Designing a minibinder against cytochrome c oxidase assembly factor 6

The target is cytochrome c oxidase assembly factor 6 from Trypanosomatidae: MQNAKKREVCYETRDAFHKCLDTLPEDAEKECASQKRLFEQSCPKSWVAYFEKQREREVILQLQVEQYKGR

The starting minibinder is: NLREEIRREIRTILDAEMRRLDELMIYMPDPEEIVEDAKEAAREAEESGGSEEEVERYRRIAREAERIIAGIKELDRTIDILIELLLAL

All structures and outcomes here are computed rather than measured, and real binding may differ.

The first variant carries D76F, I83V and L86I, and predicted binding deteriorates sharply versus the parent sequence, meaning the best design so far. In the parent, binder D76 forms salt bridges with target K53 and R57, while I83 and L86 rest against target R57 and Q64, respectively. The variant cannot be placed reliably on the target. Phenylalanine cannot pair with a charge as aspartate does, which is a plausible cause.

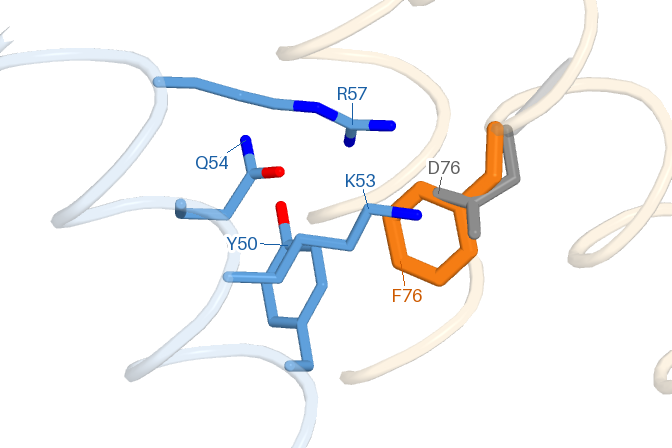
D76F overlaid on the parent's pose near target K53 and R57, with the old side chain gray, the new one orange and target residues blue. Here and below, any dashes link polar atoms that lie close in one sampled model; the discussion ignores those that don't recur across predictions.

Owing to D30Q and D76Y, the modelled complex weakens greatly. Binder D30, on the first helix, had hydrogen-bonded to target S46 and the backbone of K45, while D76 held its salt bridges from the second helix. No dependable arrangement emerges, and either loss could be responsible.

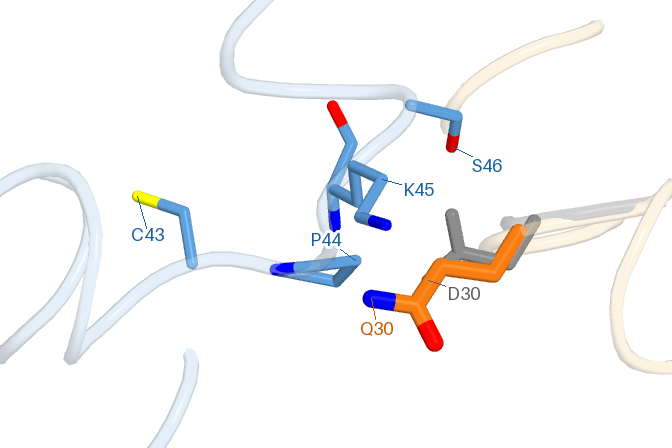
D30Q overlaid on the parent's pose near target P44, K45 and S46.

The variant with D76E and L86T is expected to associate far less readily than the parent, and its position is uncertain. Glutamate keeps the charge facing target K53 and R57 but is longer. Reach may therefore matter, or the smaller, polar threonine may replace leucine poorly against target Q64.

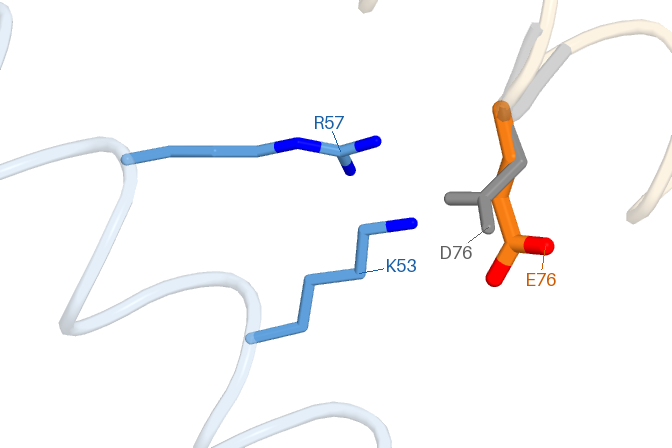
D76E overlaid on the parent's pose beside target K53 and R57.

With R7F, I83R and L87F, predicted binding falls steeply, leaving no trustworthy pose. Phenylalanine cannot reproduce the side-chain hydrogen bonding of binder R7, which met target Y68, and F87 adds bulk where leucine met target I60 and Q64. Arginine at binder position 83 may also repel target R57.

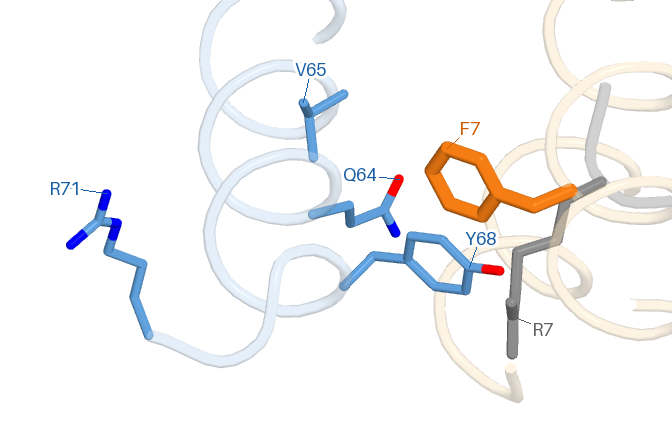
R7F with target Q64, V65, Y68 and R71.

L21I, D76L and L86M together weaken the computed complex severely. Binder L21 had lain against target Y50 and L86 against target Q64, but the new contacts cannot be established. Both positions stay hydrophobic, so the loss of charge at 76 is the likelier cause. The starting design remains the parent.

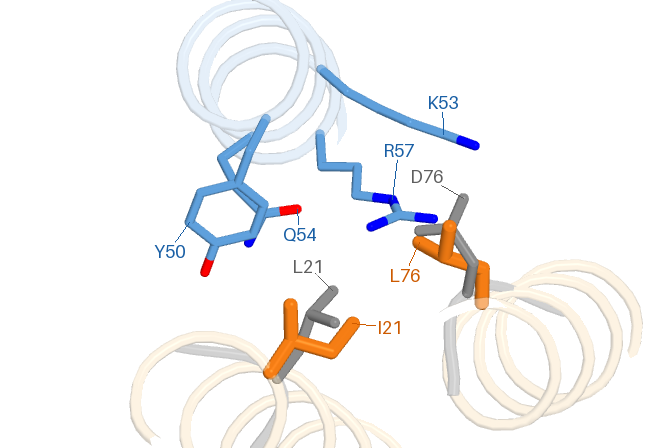
D76L and L21I overlaid on the parent's pose near target Y50, K53 and R57.

The E4D, D22A and L89V variant is predicted to associate more readily than the parent. Binder D4 now grazes target R71, and M18 gains packing against target L61. However, A22 gives up hydrogen bonding to target Y50, V89 loses a backbone hydrogen bond to target Y68, and some contacts with target P44 and S46 disappear. These contacts do not clearly explain the gain. All three substitutions are carried forward.

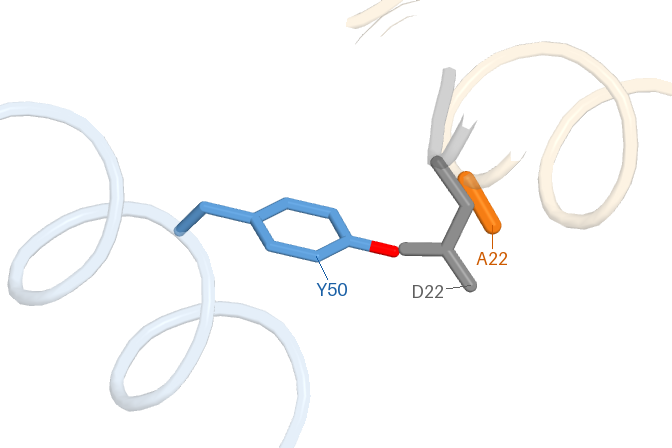
D22A beside target Y50.

With P29Q, D30S and D80Y, predicted binding deteriorates greatly, and no clear binding mode is found. In this parent, binder P29 and D30 have little contact with the target, whereas D80 forms salt bridges with target K53 and R57. That points toward the lost acid at 80, although replacing a proline could also alter the binder's backbone.

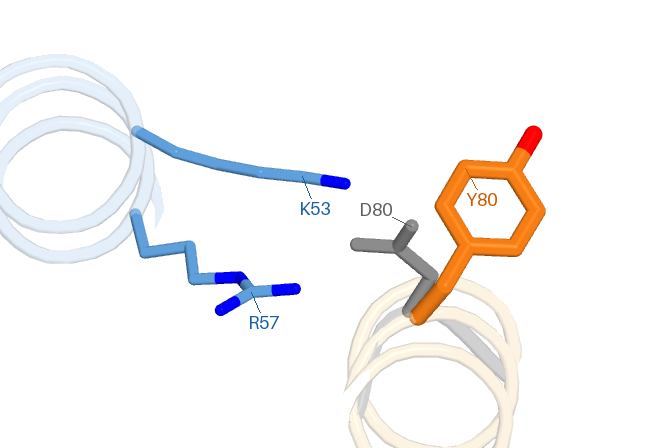
D80Y overlaid on the parent's pose beside target K53 and R57.

Owing to K39R and I79V, the modelled complex strengthens. Binder position 39 has no lasting target contact before or after, and the smaller valine still lies against target R57. Elsewhere, binder M25, P29 and D30 regain contacts with target S46, P44 and K45, respectively. The binder may settle differently, but neither substitution can be credited alone. Both enter the parent sequence.

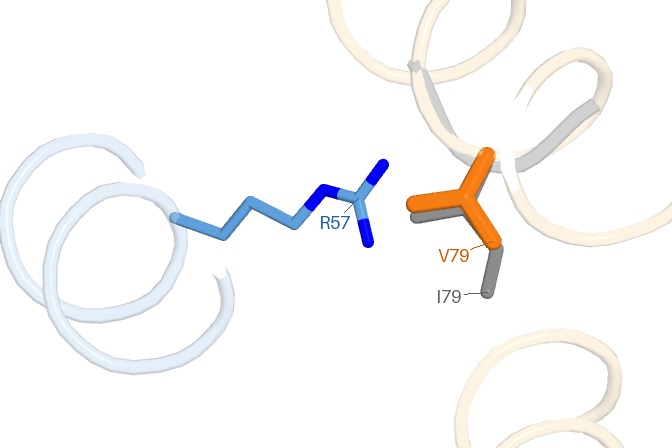
I79V beside target R57.

The variant carrying R7M, D80E and L86V is expected to associate much less readily, with no reliable placement. Methionine removes the polar group of binder R7 near target Y68, and valine shortens the side chain facing target Q64. Glutamate preserves the charge near target K53 and R57, though perhaps at an unsuitable distance.

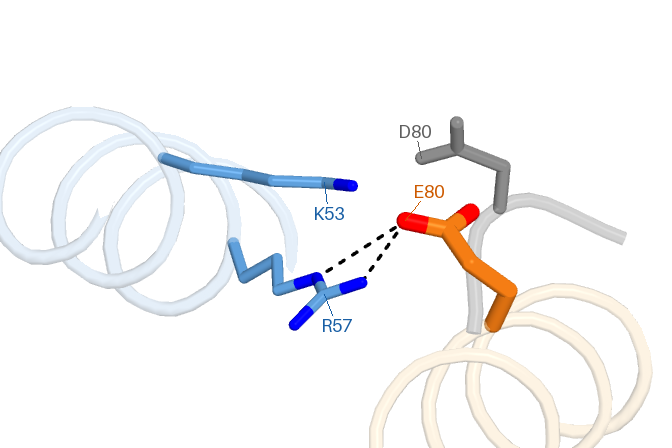
D80E with target K53 and R57.

With R7Q and L86Y, predicted binding declines versus the parent. Binder Q7 only brushes target Q64, losing the packing and hydrogen bond that arginine made with target Y68. Binder Y86 keeps contact with target Q64 and also reaches L61. The loss at Y68 may outweigh both this added packing and the removal of a positive charge near target R71.

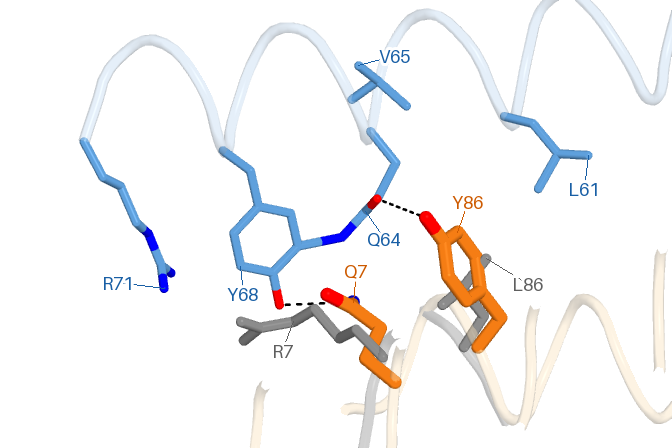
R7Q and L86Y with target L61, Q64, Y68 and R71.

R7N, I83L and L86A weaken the computed complex greatly, and its geometry is unresolved. Asparagine may be too short to reach target Y68, and alanine offers little surface to target Q64. Leucine also changes the branching of the side chain that lay against target R57.

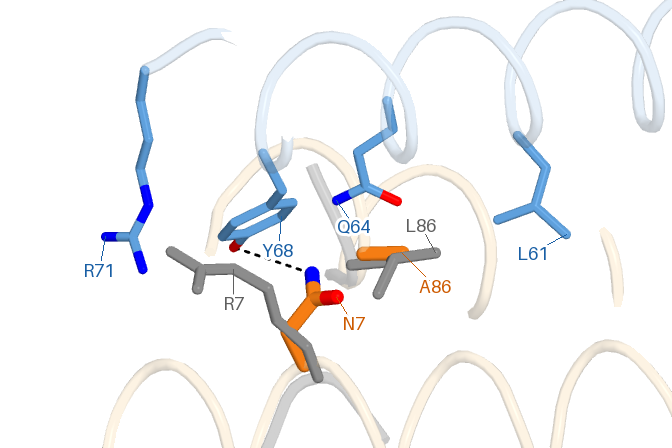
R7N and L86A with target L61, Q64, Y68 and R71.

The M18Q, P31A and V79Y variant is predicted to associate less readily than the parent. Binder Q18 trades packing against target L61 for a hydrogen bond to target Y50, and binder L14 loses L61 too. Y79 still meets target R57, but A31 no longer brushes target S46, and binder D30 loses contact with target P44 and K45. The new hydrogen bond may not repay the lost hydrophobic cover.

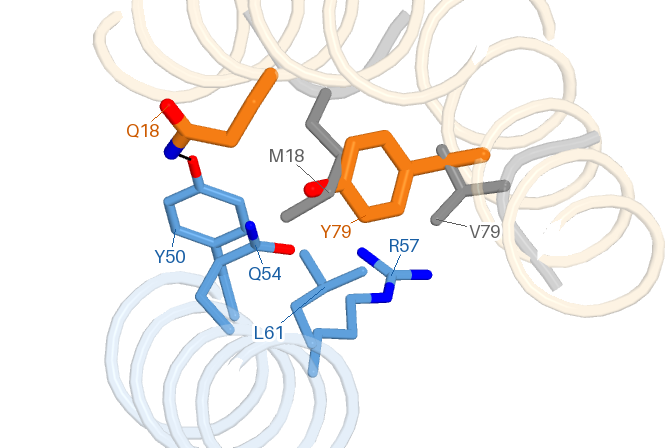
M18Q and V79Y with target Y50, Q54, R57 and L61.

With M25Y and V79W, predicted binding drops sharply, and the binder has no well-defined position. Binder M25 had fitted against target S46 and Y50 and made a backbone hydrogen bond with W47, while V79 lay against target R57. Large, rigid rings may crowd either site.

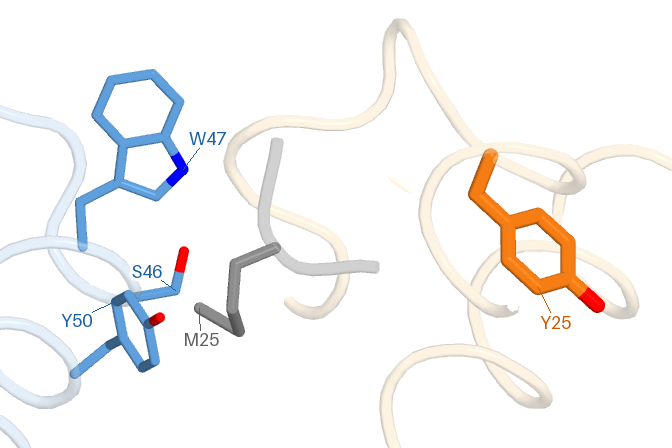
M25Y overlaid on the parent's pose near target S46, W47 and Y50.

Owing to P29W, D30S and D76Y, the modelled complex becomes far weaker, with no credible pose. Binder P29 had packed against target P44 and W47, and D30 had hydrogen-bonded to target K45 and S46. Disturbing that patch could be costly, but the variant also removes the acid at 76, as several earlier weak variants do.

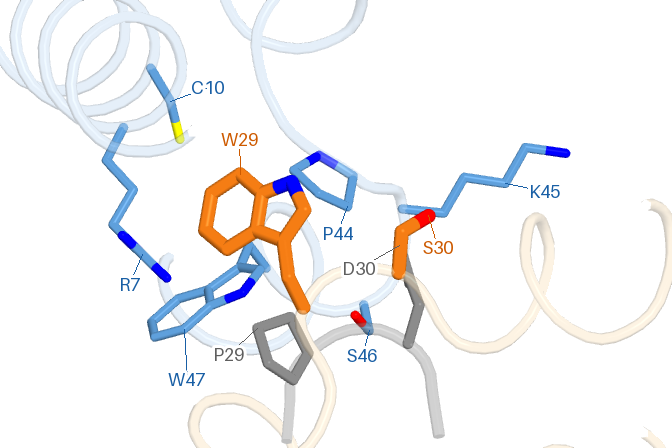
P29W and D30S with target P44, K45, S46 and W47.

The R7L, R11M and M18F variant is expected to associate far less readily, and its contacts cannot be assigned. In the parent, binder R11 and M18 both lie against target L61, while R7 engages target Y68. Arginine can pack through its long carbon chain while its tip stays in water, so more hydrophobic replacements need not fit better.

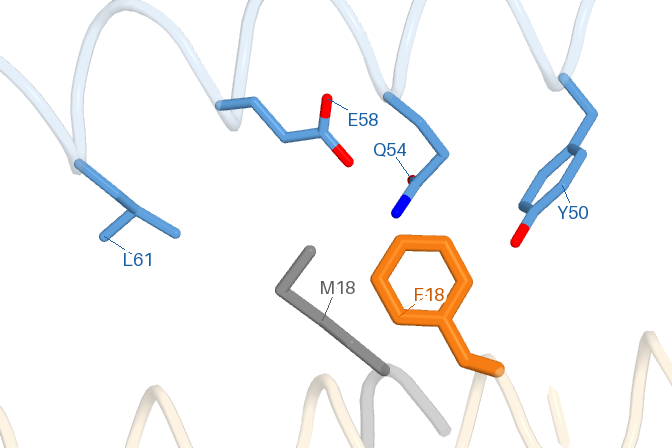
M18F overlaid on the parent's pose near target Y50, Q54, E58 and L61.

With A22D, E56A and I83E, predicted binding deteriorates greatly, and no settled arrangement appears. Binder E56 had no lasting target contact, and D22 restores the starting residue beside target Y50, so suspicion falls on I83E. An acid near target R57 sounds attractive, but isoleucine's nonpolar packing may matter more there.

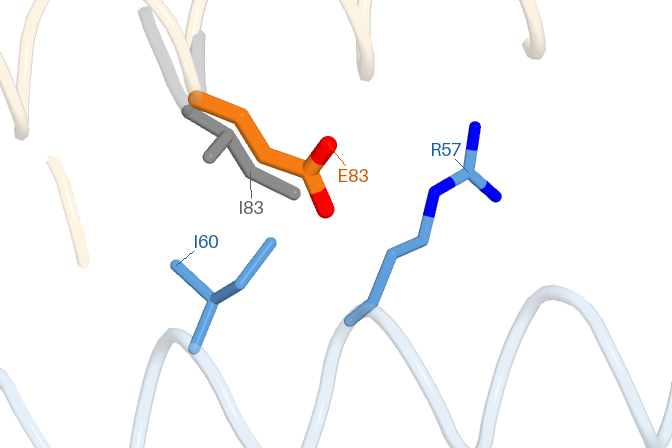
I83E overlaid on the parent's pose beside target R57 and I60.

Owing to A22D, P31L and R67K, the computed complex strengthens. Binder D22 recovers hydrogen bonding and packing with target Y50, which alanine only grazed. Neither L31 nor K67 makes steady target contact, while binder M25 loses target S46 and D30 loses target P44 and K45. The Y50 interaction may help, but an earlier variant improves while losing it, so D22 cannot take sole credit. All three substitutions are kept.

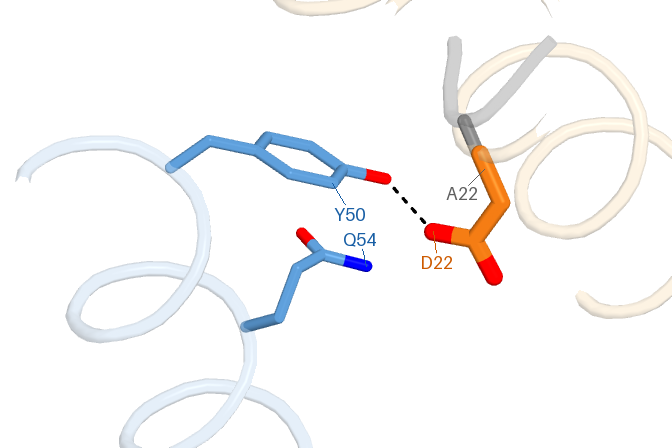
A22D with target Y50 and Q54.

This variant is the best design overall. It differs from the start by E4D, P31L, K39R, R67K, I79V and L89V, and is predicted to bind far better, through a confidently modelled interface in which binder D4 forms a salt bridge with target R71.

Its sequence is: NLRDEIRREIRTILDAEMRRLDELMIYMPDLEEIVEDAREAAREAEESGGSEEEVERYRRIAREAEKIIAGIKELDRTVDILIELLLAV

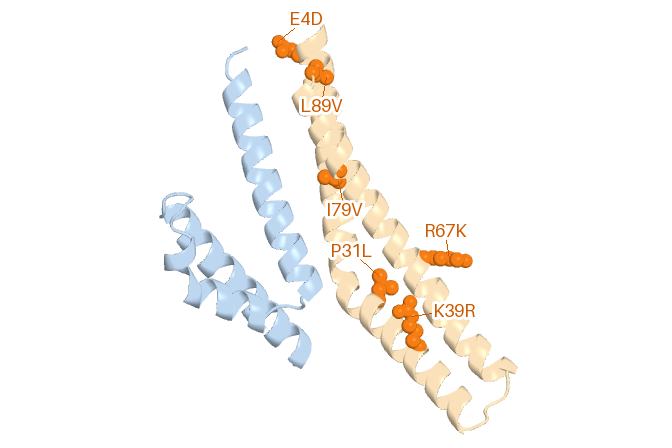
The whole final complex, with the target pale blue, the binder pale orange and side chains that differ from the start as orange spheres.

Against this target, the predictions favor aspartates at binder positions 76 and 80, facing target K53 and R57. Around them they favor aliphatic side chains of modest size: V79 and I83 against target R57, L86 against target Q64, and L87 against target I60 and Q64. On the first helix, the favored design covers target L61 with R11, L14 and M18, surrounds target Y50 with L21, D22 and M25, and sets P29 against target P44 and W47. It also keeps a long arginine at 7 against target Y68, with an acid at 4 near target R71.

The predictions disfavor variants that replace D76 or D80, even with glutamate, exchange R7 or L86, put a charge at 83, or add aromatic bulk at 18, 25, 29 or 79. Because every variant combines substitutions, these preferences are inferences from shared patterns, strongest where the same position is changed repeatedly.